A tryptophan flanked by arginines marked one end of the binding site on this DUF488 family protein from a Dehalococcoidia bacterium. From its loop, the site ran across an acidic stretch to a largely hydrophobic helix.

Target sequence: MTEQSEVHIETGSVYHPPDEPFPRLLVMRRWPRGVAKGAVDQWERDLGPSDELRKAYLAGEVDWPAFASRYRAEMAERLSLVAWAAGMARTTGVTLLCGSHPESECHRSILADLIREYLTAEG

Starting 89-residue minibinder: GEEEEFEDYSEEDLSELIRNALRRFRRYFERAFRRRPREALEFAKRQYKHFMKRMRKYGGVSKKIRKRAEKFFKRFIERLERELRREEQ

The predicted pose of the binder on its target:
Amino acid sequence: MTEQSEVHIETGSVYHPPDEPFPRLLVMRRWPRGVAKGAVDQWERDLGPSDELRKAYLAGEVDWPAFASRYRAEMAERLSLVAWAAGMARTTGVTLLCGSHPESECHRSILADLIREYLTAEG
Amino acid sequence: GEEEEFEDYSEEDLSELIRNALRRFRRYFERAFRRRPREALEFAKRQYKHFMKRMRKYGGVSKKIRKRAEKFFKRFIERLERELRREEQ
Repeated sequence: MTEQSEVHIETGSVYHPPDEPFPRLLVMRRWPRGVAKGAVDQWERDLGPSDELRKAYLAGEVDWPAFASRYRAEMAERLSLVAWAAGMARTTGVTLLCGSHPESECHRSILADLIREYLTAEG
Repeated sequence: GEEEEFEDYSEEDLSELIRNALRRFRRYFERAFRRRPREALEFAKRQYKHFMKRMRKYGGVSKKIRKRAEKFFKRFIERLERELRREEQ
């Protein structure tokens, strides 16, 4: 039951993590260079976008709306992982980390939305 | 490119990462257990299954490290189960 909104989801760069007291979950397929082992608590490669999607976005072959749509489709194939992360969000809390992006949008915010959507649908 | 940018982690580095994560997870779960013990216990069981599954997938985790994590979770879950039974008696 999720009657009291005890859901705690934070997002941040693994290079500038927030000071929240929640488990730090790295959601990238590849480990970013220069990140210390103590900077994360758990690494979930399959909650990151596929290498193919990441490369297509960085090359400008897909724009942000197309990236977001395809990332959501990738996570739909991994709903049990999203459900697991949602369980974390409503029990221990969670901080979703990925690498720095010079622009604004990153898949960690989309994943946070998916987790909230999952919890609402269960709700 | 950067596609070969995996960090070289020795078995000792990976072991340390896992041990530190397990200590932090104990604190996280104890806080959650005080507030909602049944939900926290059920999630601890899911976390155990998930954590063990992921360690096999990563490939660089030795059997010794996996057994250490397994022992930690089993003991921790058994402790939470005892505490829940006491509170429900």

Nothing here was measured experimentally; structures and binding effects alike were computational predictions. Residues belong to the binder unless assigned to the target.

## Mutant 1

E7T, R46L and Q47Y replaced a loop glutamate against target W31 and R33, and helix 2 residues beside target R90 and W84, respectively. Predicted engagement improved, and this mutant became the parent. T7 made a backbone hydrogen bond with target W31, Y47 lay against target W84, and L46 removed a likely charge repulsion. Any of these could have helped.

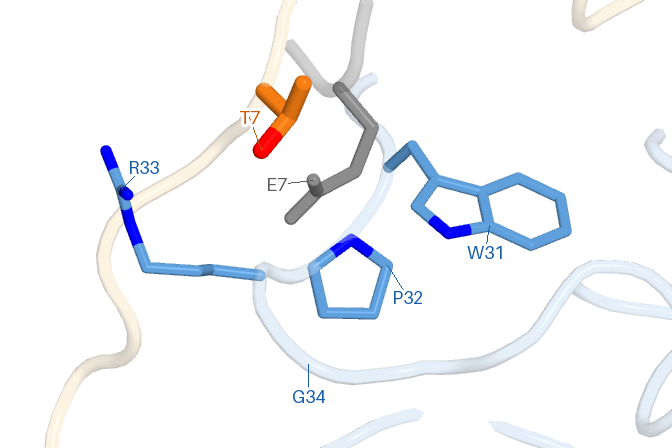
E7T near target W31 and R33, with the old side chain gray, the new orange and target residues blue. In every panel, a dashed line is a polar contact in that particular model; only those that persist from model to model count as bonds in the text.

## Mutant 2

K57H and Y58I altered helix 2, where K57 formed a salt bridge with target D46 and Y58 touched target R45 and D46. With these in place, the binder was predicted to underperform the parent. Neither new residue kept a steady contact, which probably loosened this edge.

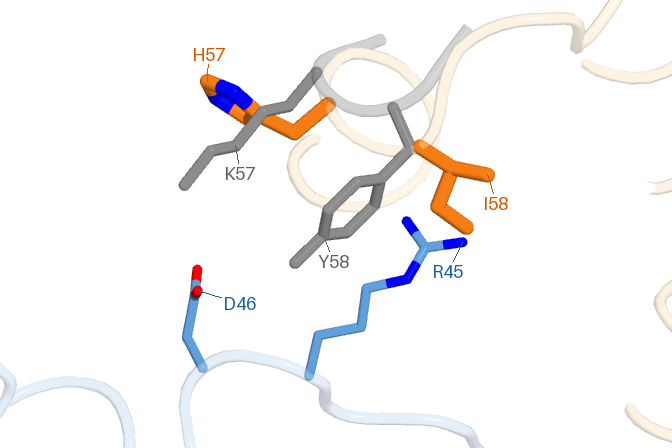
Y58I and K57H beside target R45 and D46.

## Mutant 3

Y28A trimmed a helix 1 ring lying against target F22, P23, D41 and T92, while R36N removed a loop charge paired with target E3. Of the two designs, the better predicted binder was the parent. A28 reached only target P23 and T92, N36 disengaged, and the pose shifted, suggesting lost anchorage.

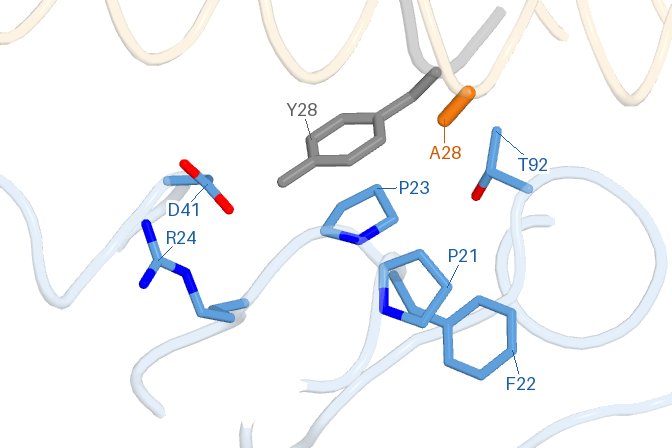
Y28A among target F22, P23, D41 and T92.

## Mutant 4

Y9L changed a loop residue touching target W31, K37 and W43; G60D changed one outside the interface. The modelled interaction benefited, and both were carried forward. L9 retained the tryptophan contacts, F6 gained target W31, and D60 stayed clear. The smaller leucine may have let the loop settle better.

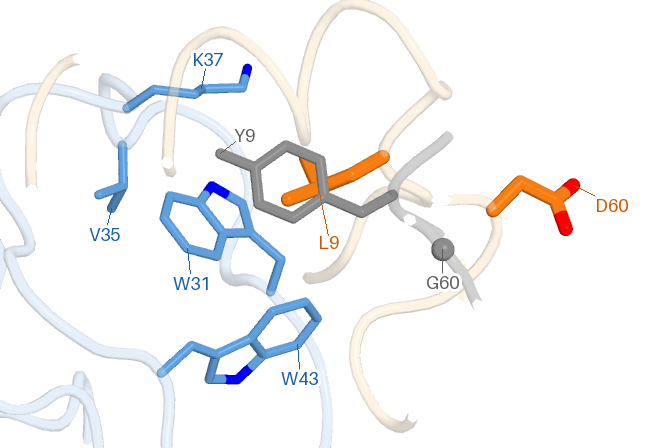
Y9L and G60D, with target W31, K37 and W43.

## Mutant 5

N20H replaced a helix 1 residue resting on target G38, and E39Q a helix 2 residue grazing target T91. The complex was expected to form more readily, making this the new parent. H20 hydrogen-bonded to target R24, D41 and the G38 backbone, and Q39 to target S5 and the R90 backbone. Either polar network could explain the gain.

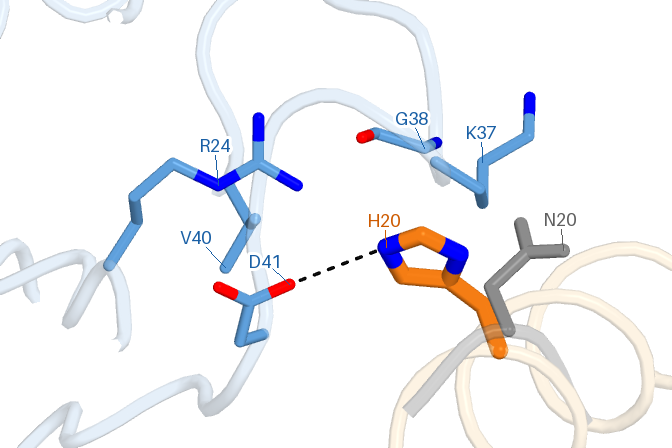
N20H near target R24, G38 and D41.

## Mutant 6

R35T and A40S changed residues brushing target T91, while F43S removed a helix 2 ring covering target W84, G87, M88 and T91. Computed engagement fell relative to the parent. S43 kept only target M88 and T91, and H20 lost its hydrogen bonds. Serine was probably too small and polar for this patch.

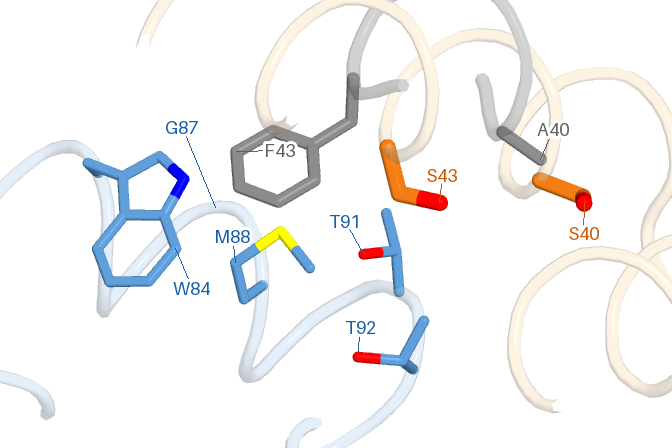
F43S and A40S facing target W84, G87, M88 and T91.

## Mutant 7

F6E, R24V and Y58H spanned the interface. F6 had nestled against target M28, R30, W31 and R54; R24 had paired with target D19 and D41; Y58 had touched target W43. The mutant was predicted to fall far short of the parent. E6 only skimmed target W31, V24 offered no salt bridges, and H58 moved to target R45. Lost packing and charge pairing plausibly added up.

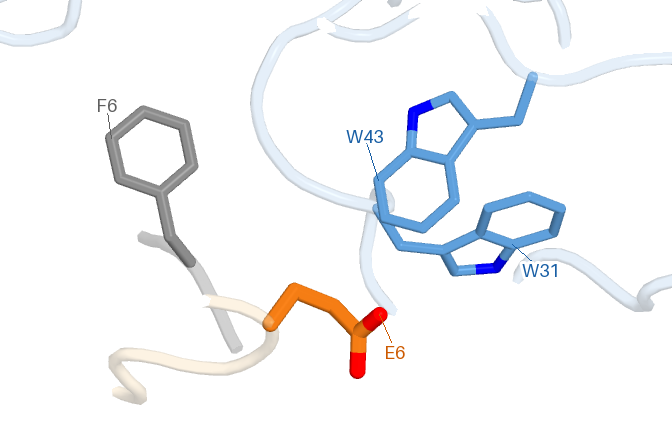
F6E near target W31 and W43, with the old binder superimposed on the new pose.

## Mutant 8

E4I, L9E and E16Y changed residues contacting, respectively, target R33, target W31 and W43, and target K37. The parent was by far the better predicted binder. I4 found target M28, P32 and G99, and Y16 stayed on target K37. E9 paired with target R45 but left target W31, suggesting that a carboxylate substituted poorly for leucine beside the tryptophans.

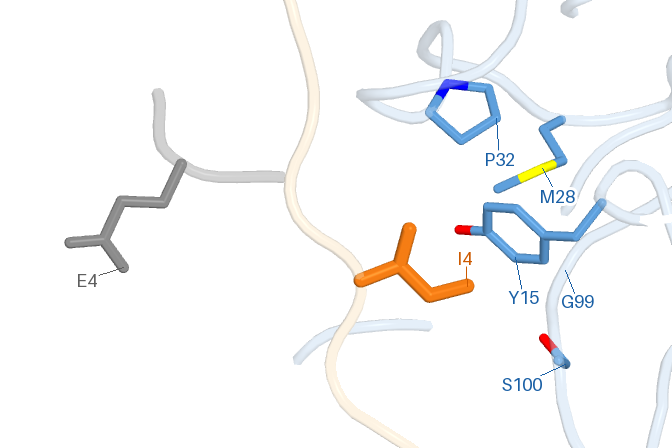
E4I near target M28, P32 and G99, with the old binder overlaid on the new pose.

## Mutant 9

E2R reversed a charge paired with target R30, R54 and K55; D8W replaced a marginal contact with target R30; Y28F changed the tyrosine bonded to the target F22 backbone. The predicted interaction suffered. Neither R2 nor W8 engaged, and F28 kept its packing without the hydrogen bond. Repulsion between R2 and the basic patch may have contributed.

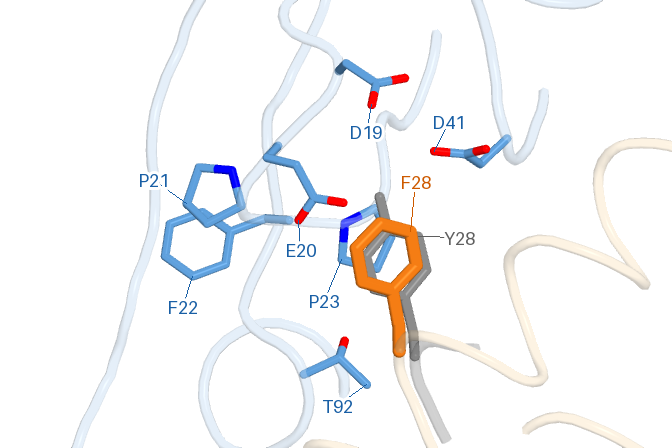
Y28F beside target F22, P23 and T92.

## Mutant 10

In helix 1, A21S changed a residue grazing target D41, and F25M one without a persistent contact. The complex was expected to form about as readily, so the parent stayed. S21 bonded to the target D41 backbone and M25 touched target P23, Q42 and M88, additions that brought no evident gain.

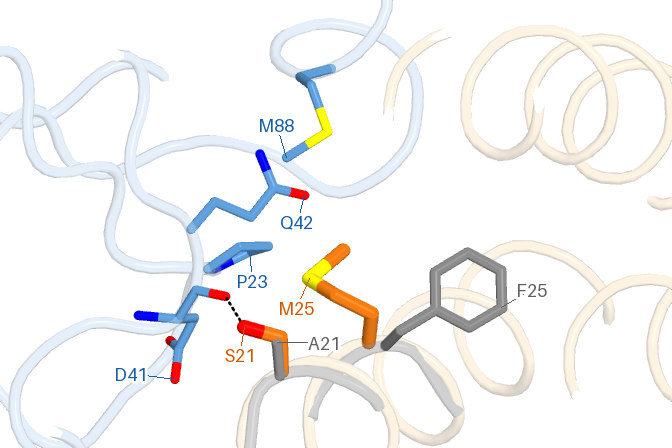
F25M and A21S near target P23, D41, Q42 and M88.

## Mutant 11

R24I removed the arginine bridging target D19 and D41, and F29Y added a hydroxyl to the ring on target T92. Predicted engagement dropped sharply. The binder shifted, with I24 scarcely reaching target Q42 and Y29 bonding to target W84. Together with mutant 7, this implicated the arginine's salt bridges, although neither mutant isolated them.

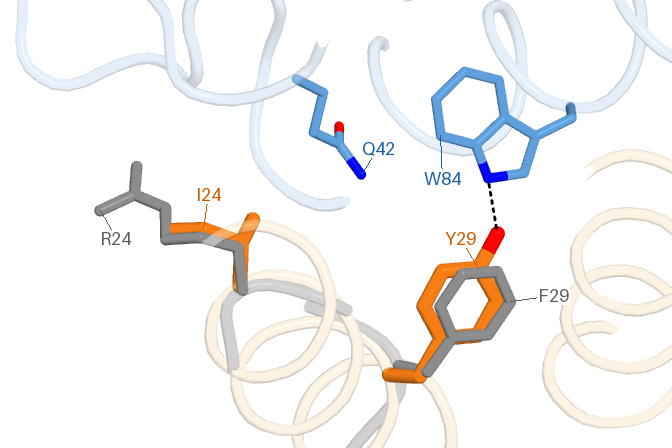
R24I and F29Y near target Q42 and W84, with the old binder superimposed on the new pose.

## Mutant 12

L9F enlarged the residue against target W31 and W43, while Q39H replaced the glutamine bonded to target S5 and R90. The modelled binder underperformed the parent. F9 added target K37 and H39 switched to target T91, but several N-terminal contacts disappeared. A ring at position 9, like the earlier tyrosine, may have suited the loop less well.

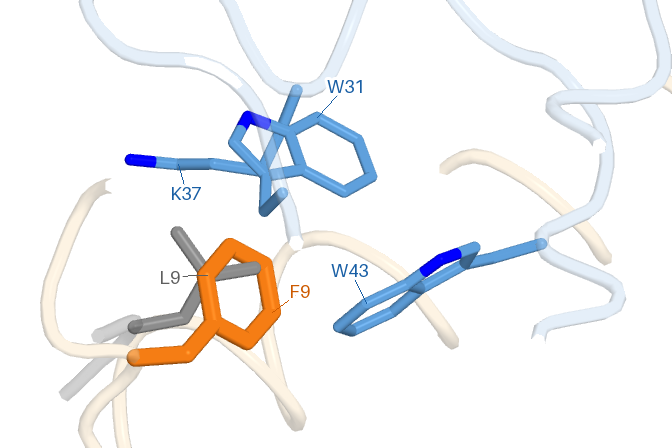
L9F among target W31, K37 and W43.

## Mutant 13

F6E and Y28D put acids in place of rings against the target's W31 loop and its F22 and P23, while M55Y changed a noncontacting helix 2 residue. The prediction favored the parent. E6 merely brushed target R30, D28 lost target F22, and Y55 remained unengaged. Reduced aromatic packing was the likely cost.

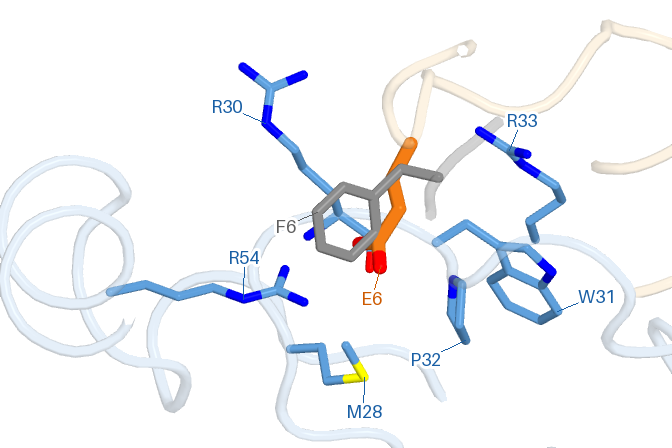
F6E near target M28, R30, W31 and R54.

## Mutant 14

F6E again removed the ring on the target's W31 loop, now with F29I at target T92 and Y58H at target W43. The computed interaction suffered. All the new side chains made only glancing contacts. Even among target arginines, glutamate apparently could not replace phenylalanine's broad nonpolar face.

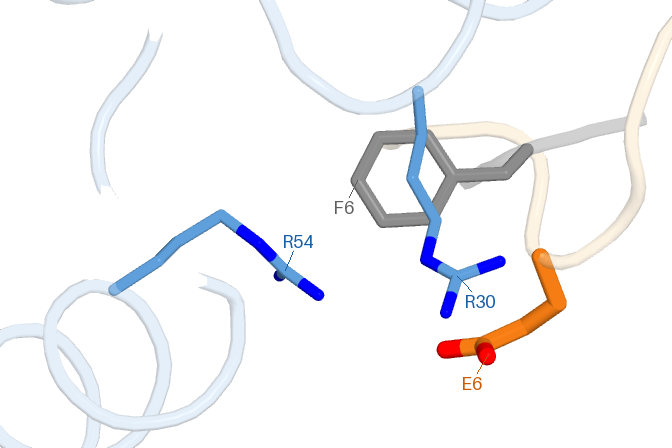
F6E near target R30 and R54, with the old binder overlaid on the new pose.

## Mutant 15

A21S and Y58H changed the light contact with target D41 and the tyrosine on target W43. The complex was predicted to form about as readily as before, and the parent was retained. S21 bonded to the target D41 backbone, and H58 rested on target R45. This suggested that Y58H was not the main liability in mutants 7 and 14.

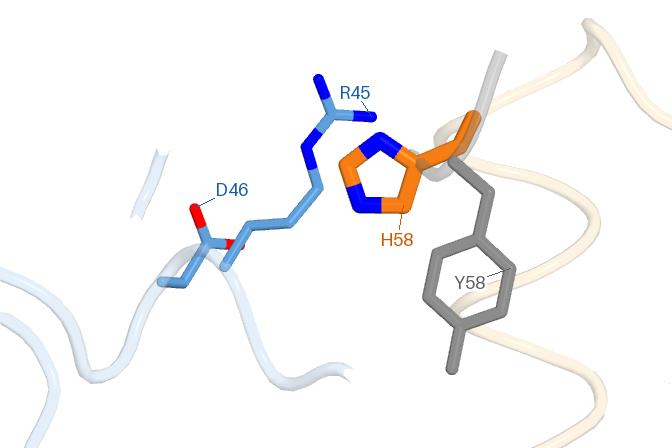
Y58H beside target R45 and D46, with the old binder superimposed on the new pose.

## Mutant 16

E4I, A21R and F51H replaced residues that bonded to target R33, grazed target D41 and leaned on target Q42, respectively. Modelled engagement declined. R21 reached the backbone of target K37 and V40, but I4 disengaged and H51 hardly met target Q42. Lost backbone bonds to target R33 may have outweighed the additions.

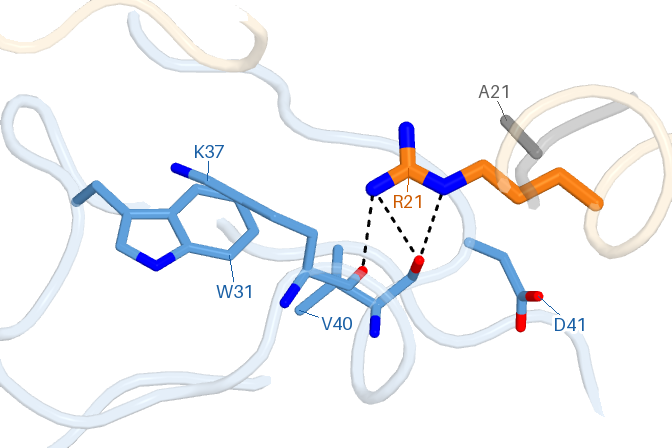
A21R near target K37, V40 and D41.

## Mutant 17

A21S, beside target D41, was paired with I77V in helix 3, outside the interface. The binder roughly matched the parent in the prediction, and neither substitution was kept. S21 again bonded to the target D41 backbone without apparent benefit, and V77 made no lasting contact.

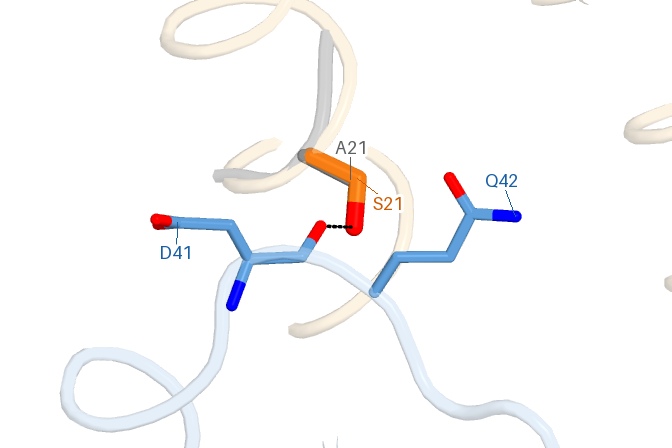
A21S beside target D41 and Q42.

## The resulting design

The best design was mutant 5, carrying E7T, Y9L, N20H, E39Q, R46L, Q47Y and G60D. It was predicted to bind far better than the start, with a confidently modelled interface.

Final sequence: GEEEEFTDLSEEDLSELIRHALRRFRRYFERAFRRRPRQALEFAKLYYKHFMKRMRKYGDVSKKIRKRAEKFFKRFIERLERELRREEQ

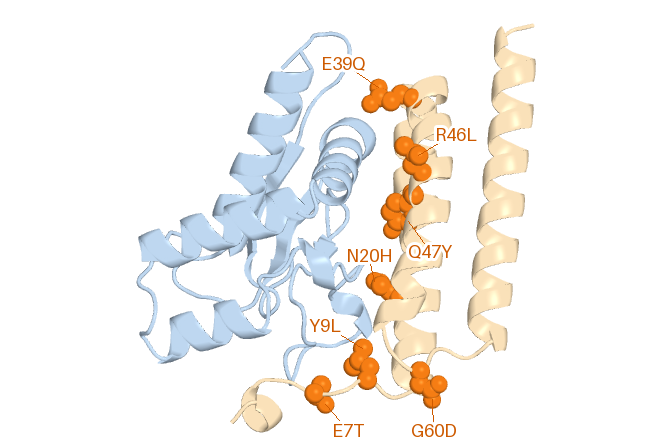
The final complex, with the target pale blue, the binder pale orange and substituted side chains as orange spheres.

Because substitutions always came in groups, preferences at single positions remained inferences. At the target's W31 loop, the predictions favored an acidic E2, aromatic F6 and compact hydrophobic L9, with T7 and its neighbors supplying backbone hydrogen bonds. Along helix 1, they favored a hydrogen-bonding H20, a positive R24 between target D19 and D41, and Y28 against target F22 and P23. On helix 2, they favored a polar Q39, an uncharged residue at 46, and aromatic F43 and Y47 over target W84 and M88.

Serine at 21, methionine at 25 and histidine at 58 appeared tolerated. The predictions disfavored combinations that put acids at 6, 9 or 28, reversed the charge at 2, made 24 aliphatic, or stripped the rings from 28 or 43.